Side chains at a nanobody interface with ZapA

Our target was ZapA from Cytophagia, a bacterial cell division protein. The site was a mostly helical surface mixing charged and hydrophobic side chains.

Target sequence: MKDKLTITVPIADRSIKMRVADGEEAFVREAAQLINERIDFYRAQPELKDIREILSRVALDSMVARLKGDAEMAEWQNLVFKKVDDLRNRMTLPDN

Starting nanobody, numbered sequentially rather than by an antibody scheme: QVQLVESGGGLVQPGGSLRLSCAASGFTVRAYNLGWFRQDPGKEREFVAALASRGDLAAYADSVKGRFTISRDNAKNTLYLQMNNPKPEDTAVYYCARFRFGSKPLSPESYDYWGQGTQVTVSS

Every structure and every change in binding here came from computation, not measurement.

At the outset, the binder's CDR2 lay against target Arg38, Phe41 and Tyr42, while CDR3 ran along the helix from Gln33 to Ala44. Each mutant was built on, and compared with, the best design so far, the incumbent. All substitutions were in the binder.

1. We began with p.Leu57Phe/p.Phe101Leu, which was predicted to bind far less strongly than the incumbent. Leu57 in CDR2 had nestled against target Arg38, Phe41 and Tyr42, and Phe101 in CDR3 against target Gln33 and Leu34. The mutant had no reliable placement, so its contacts could not be read. Perhaps a rigid ring fitted poorly at 57, but both patches had changed at once.

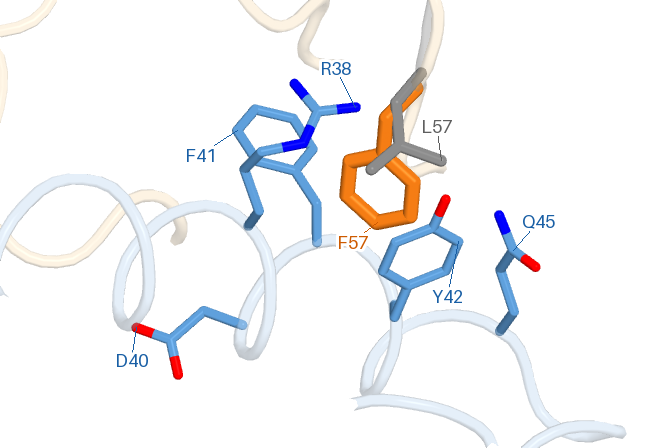
The p.Leu57Phe substitution, laid onto the earlier pose near target Arg38, Phe41 and Tyr42, with the old side chain gray, the new one orange and target residues blue. In every panel, a dashed line is a polar contact in that particular model; the text follows the consensus of the predictions, so the two can differ.

2. What p.Leu51Tyr/p.Ala52Gln did to predicted binding was reduce it sharply. In CDR2, Leu51 had only grazed target Phe41, while Ala52 sat against it. Again no dependable pose emerged. A long, polar glutamine may have been hard to accommodate where a methyl group had met the ring.

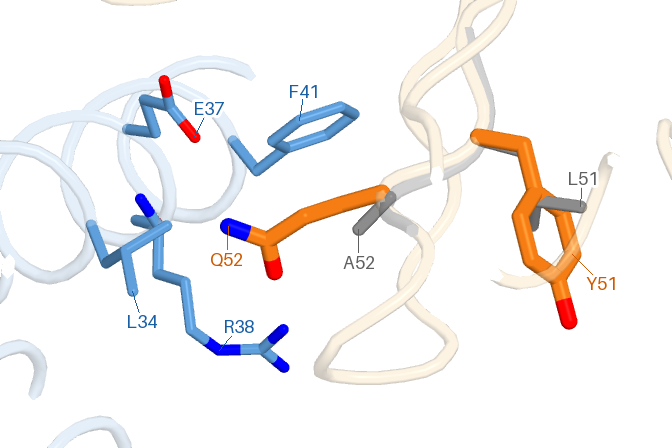
The p.Leu51Tyr/p.Ala52Gln substitutions, laid onto the earlier pose beside target Glu37, Arg38 and Phe41.

3. Under p.Phe99Leu/p.Phe101Arg, interaction with the target was predicted to be favoured, and this mutant became the incumbent. The two CDR3 rings had rested on target Glu37 and on Gln33 and Leu34, respectively. Now Leu99 merely brushed target Phe41, and Arg101 brushed Gln33 and Glu37. Binder Ala59 lost its contact with Phe41, but binder Lys104 gained a salt bridge to target Asp40. A more positive loop plausibly suited this acidic stretch.

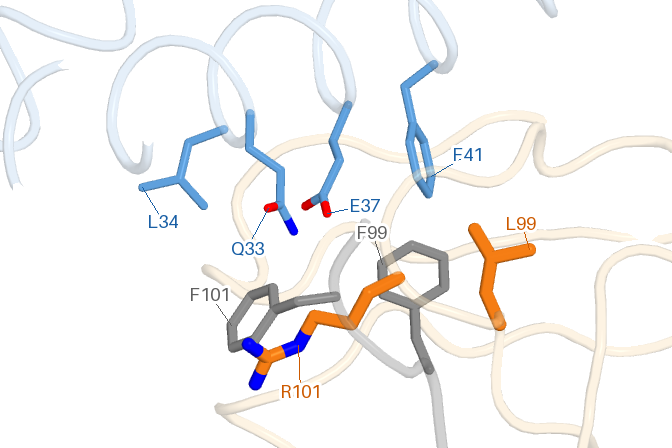
The p.Phe99Leu/p.Phe101Arg substitutions with target Gln33, Leu34, Glu37 and Phe41.

4. Introduced into the incumbent, p.Arg101Phe/p.Lys104Ser produced a loss in computed binding. The restored Phe101 lay against target Gln33, Leu34 and Glu37, more snugly than arginine had. Ser104 still touched target Asp40 but could not keep the salt bridge. Added packing apparently failed to repay the removal of two positive charges, though we could not separate their contributions.

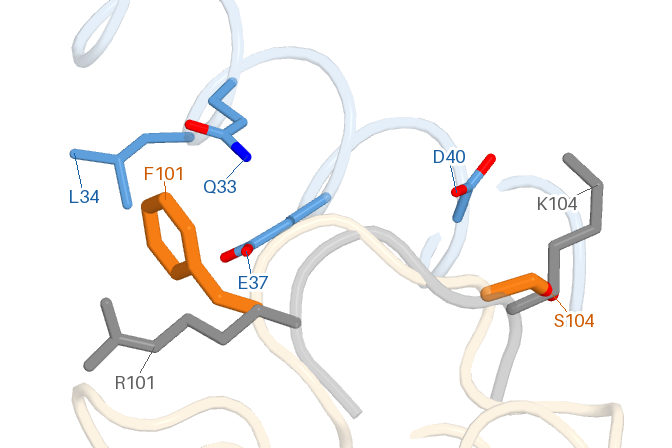
The p.Arg101Phe/p.Lys104Ser substitutions with target Gln33, Leu34, Glu37 and Asp40.

5. The p.Leu57Pro/p.Arg101Lys mutant was expected to bind much more weakly than the incumbent. It had no trustworthy pose. Lysine preserved the charge at 101, near target Gln33 and Glu37, so the likelier culprit was proline, which constrains the backbone and lacks leucine's reach toward target Arg38, Phe41 and Tyr42.

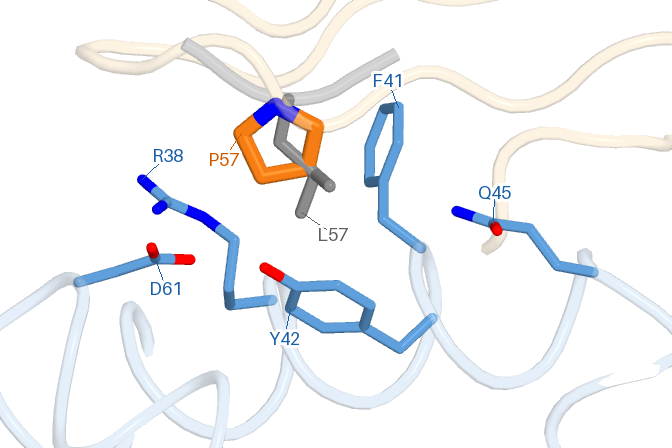
The p.Leu57Pro substitution near target Arg38, Phe41 and Tyr42.

6. The effect of p.Leu51Tyr/p.Leu106His was to reduce modelled binding. Tyr51 skimmed target Phe41 just as leucine had. In CDR3, Leu106 had rested on target Ala44, whereas the more polar histidine scarcely reached it. Losing that hydrophobic contact may have outweighed a new backbone hydrogen bond from binder Ala58 to target Gln45.

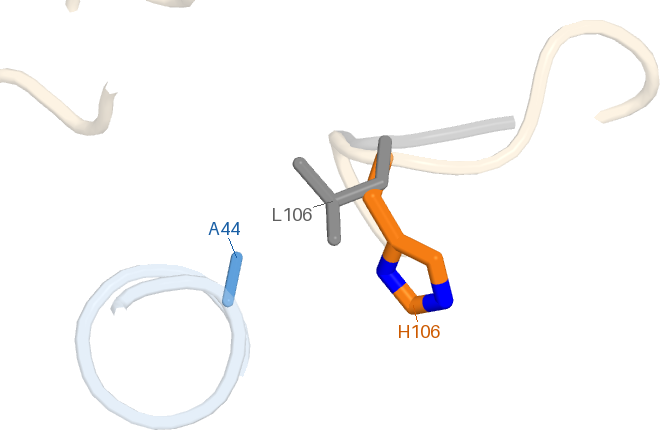
The p.Leu106His substitution beside target Ala44.

7. With p.Leu57Asn/p.Ser103Ala, the interaction was strongly disfavoured in the prediction. No convincing pose remained. Binder Ser103 had only grazed target Asp40, so suspicion fell on position 57, where a small amide replaced the hydrocarbon lying against target Arg38, Phe41 and Tyr42. Still, Leu57 had never been changed alone.

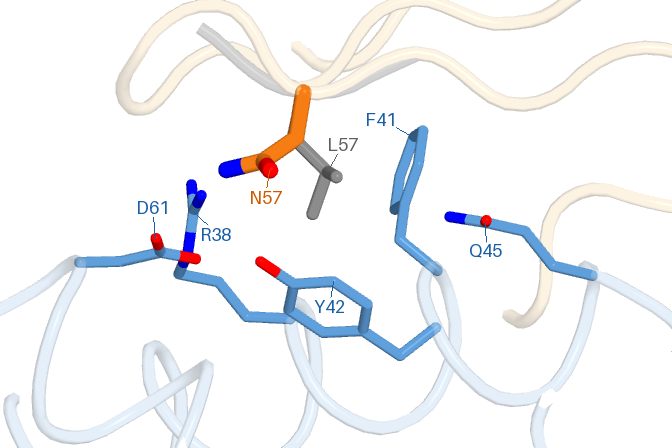
The p.Leu57Asn substitution, laid onto the earlier pose near target Arg38, Phe41 and Tyr42.

8. Introducing p.Asn33Ser/p.Ser53Ala produced a predicted gain in binding, and we carried both forward. In CDR1, Ser33 kept asparagine's contact with target Phe41 and added a hydrogen bond to target Glu37. In CDR2, position 53, previously without a steady partner, made a backbone hydrogen bond to target Arg38. Binder Arg30 paired with target Glu72, and binder Ala59 and Leu99 settled against Phe41 and Glu37, respectively. A repulsion between binder Arg54 and target Arg38 disappeared, as did a salt bridge from binder Lys65 to target Glu47. The smaller side chains may have let the loops seat better.

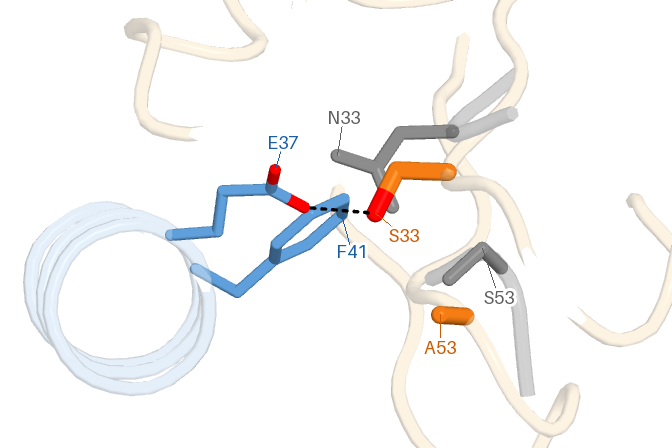
The p.Asn33Ser/p.Ser53Ala substitutions with target Glu37 and Phe41.

9. The p.Leu51His/p.Leu106Phe mutant was predicted to bind about as strongly as the incumbent, which stayed. His51 remained marginal to target Phe41, and Phe106 kept the hydrophobic contact with target Ala44. Binder Arg54 gained a backbone hydrogen bond to target Arg38. Binder Asp56 lost both its salt bridge to Arg38 and its repulsion with target Asp61, and binder Pro105 left target Asp40. These changes seemed to cancel.

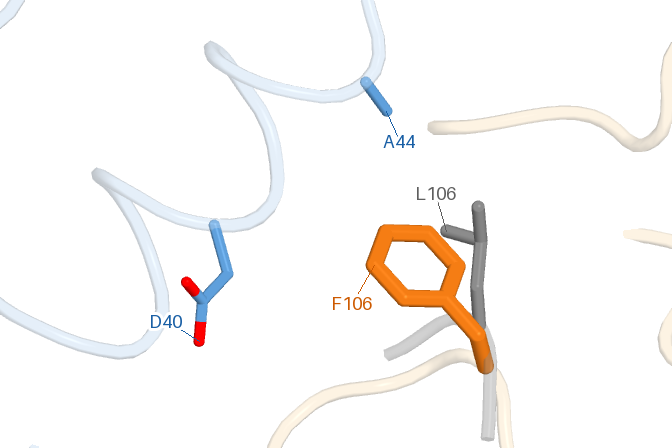
The p.Leu106Phe substitution with target Asp40 and Ala44.

10. What p.Ala50Trp/p.Ala52Leu did to computed binding was lower it greatly. Both CDR2 alanines had sat against target Phe41. Their replacements did too, and Leu52 also reached target Glu37 and Arg38. Binder Leu57 and Lys104 gained contacts with target Asp61 and Asp40. Yet binder Ser33 came away from Phe41, and the Asp56 pairing with Arg38 broke. The extra bulk probably disturbed a close fit around the ring.

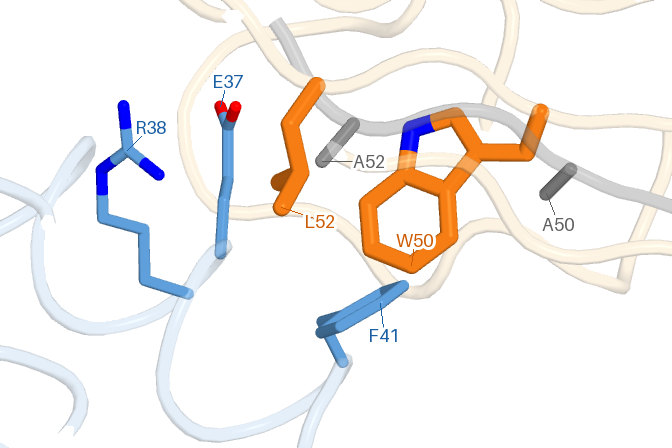
The p.Ala50Trp/p.Ala52Leu substitutions with target Glu37, Arg38 and Phe41.

11. Under p.Arg30Tyr/p.Ser33Asp, predicted interaction was heavily disfavoured. The mutant could not be placed with confidence. Tyrosine could not reproduce the salt bridge from binder Arg30 to target Glu72, and aspartate put a negative charge where Ser33 had hydrogen-bonded to target Glu37. Repulsion between those carboxylates was a reasonable suspect.

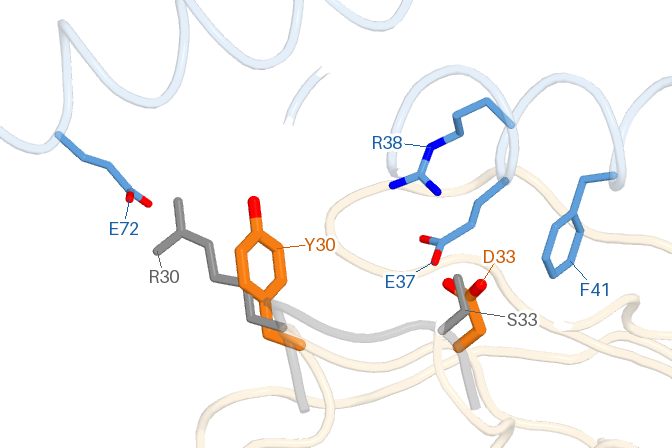
The p.Arg30Tyr/p.Ser33Asp substitutions with target Glu37, Phe41 and Glu72.

12. Made in the incumbent, p.Arg54Lys/p.Gly102Leu produced a large loss in expected binding. There was no reliable pose to inspect. Binder Arg54 had leaned on target Ala65, and lysine was a conservative replacement. Gly102 in CDR3 had made a backbone hydrogen bond to target Glu37, a close approach that may have required glycine's flexibility and lack of a side chain.

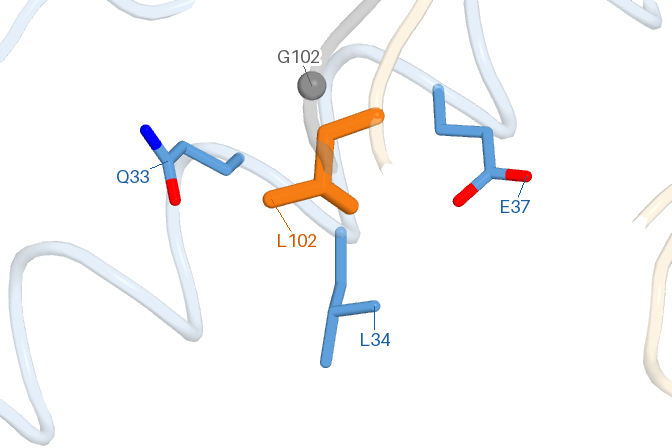
The p.Gly102Leu substitution near target Gln33, Leu34 and Glu37.

13. The p.Arg30Lys/p.Ser103Arg mutant was modelled as binding about as well as the incumbent, and was not kept. Lys30 lost the salt bridge to target Glu72, while Arg103, like serine, only skirted target Glu37 and Asp40. That bridge therefore looked dispensable, and an added positive charge without a firm partner brought no evident benefit.

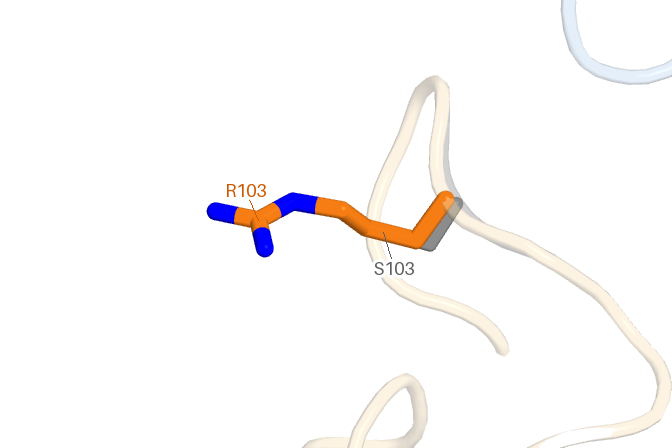
The p.Ser103Arg substitution, with no target residue close enough to be drawn.

14. The effect of p.Leu51Arg/p.Leu99Phe on predicted binding was a steep reduction. Arg51 still grazed target Phe41, and Phe99 lay on target Glu37 as leucine had. Binder Asp56 lost its bridge to target Arg38 and its repulsion with Asp61, while the binder Arg54 backbone bonded to Arg38. Those shifts had also occurred in mutant 9 without net cost, so the contacts did not explain this result.

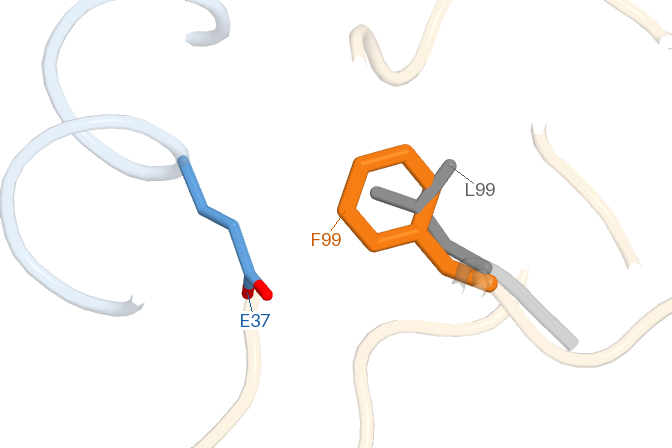
The p.Leu99Phe substitution beside target Glu37.

15. With p.Leu51Val/p.Ala52Met, the computed interaction was strongly disfavoured. Val51 stayed peripheral to target Phe41, while Met52 spread beyond that ring to target Glu37 and Arg38. Binder Ala53 and Asp56 both lost their bonds to Arg38, and binder Arg30 parted from target Glu72. As with leucine at 52, a larger side chain seemed to displace its neighbours.

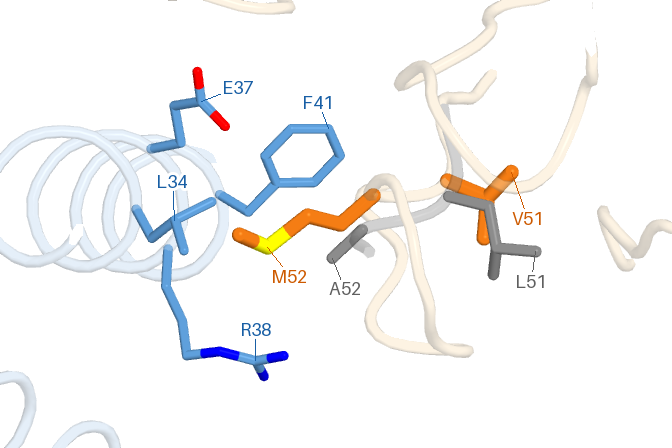
The p.Leu51Val/p.Ala52Met substitutions with target Glu37, Arg38 and Phe41.

16. Introducing p.Leu51Pro/p.Ala52Val produced a large predicted loss of binding. No credible pose was found. Proline may have distorted the start of CDR2, and even valine may have been too large where Ala52 had met target Phe41.

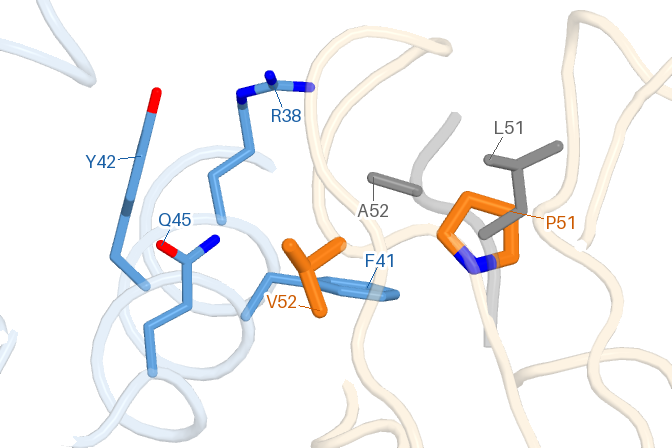
The p.Leu51Pro/p.Ala52Val substitutions, laid onto the earlier pose near target Arg38 and Phe41.

17. The p.Arg54Phe/p.Ala59Leu mutant was predicted to bind more strongly than the incumbent, and replaced it. In CDR2, position 54 exchanged its contact with target Ala65 for one with Leu34, and its backbone hydrogen-bonded to target Arg38. Leu59 extended alanine's contact with target Phe41 to Ala44 and Gln45. The salt bridges from binder Arg30 and Asp56 disappeared, along with the repulsion between Asp56 and target Asp61. Broader hydrophobic coverage probably paid for the lost bridges, though neither substitution was tested alone.

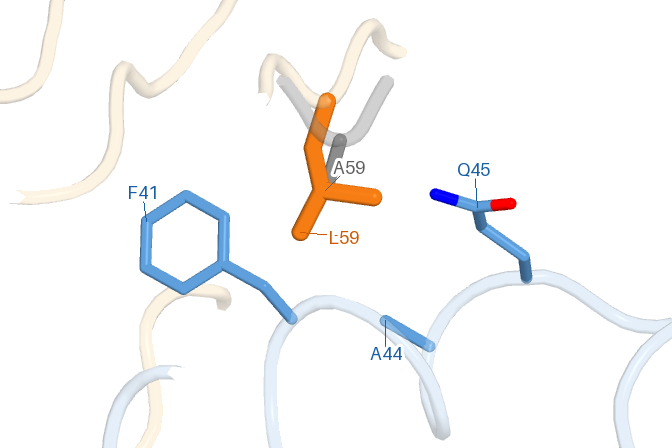
The p.Ala59Leu substitution with target Phe41, Ala44 and Gln45.

That mutant was the best overall, carrying p.Asn33Ser/p.Ser53Ala/p.Arg54Phe/p.Ala59Leu/p.Phe99Leu/p.Phe101Arg. Its modelled interface was confident, and its predicted binding far exceeded that of the starting design.

Final sequence: QVQLVESGGGLVQPGGSLRLSCAASGFTVRAYSLGWFRQDPGKEREFVAALAAFGDLALYADSVKGRFTISRDNAKNTLYLQMNNPKPEDTAVYYCARLRRGSKPLSPESYDYWGQGTQVTVSS

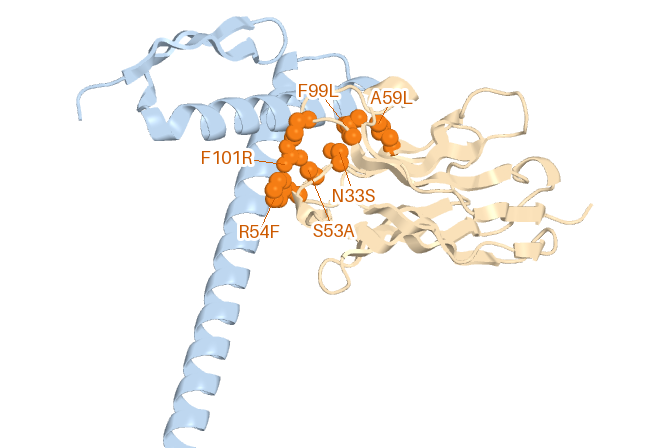
The whole final complex, with the target pale blue, the binder pale orange and side chains that differ from the start as orange spheres.

So what did this target want? The predictions favoured a close fit around target Phe41, with small binder residues at 33, 50 and 52, leucines at 57 and 59, and Pro105. They favoured hydrophobic side chains at the margins, with binder Phe54 on target Leu34 and leucine or phenylalanine at 106 on target Ala44. Along the target's acidic stretch they favoured positive charges with partners: in the final model, binder Arg101 paired with Glu30 and Lys104 with Asp40. Target Glu37 took hydrogen bonds from binder Ser33 and the Gly102 backbone, with Leu99 alongside, and target Arg38 bonded to the backbone at binder 53 and 54.

The salt bridges from binder 30 and 56 appeared expendable. Since substitutions always came in pairs, the warnings were inferences, but the predictions argued against enlarging Ala50, Ala52 or Gly102, replacing Leu57, putting an acid at 33, or making 106 polar.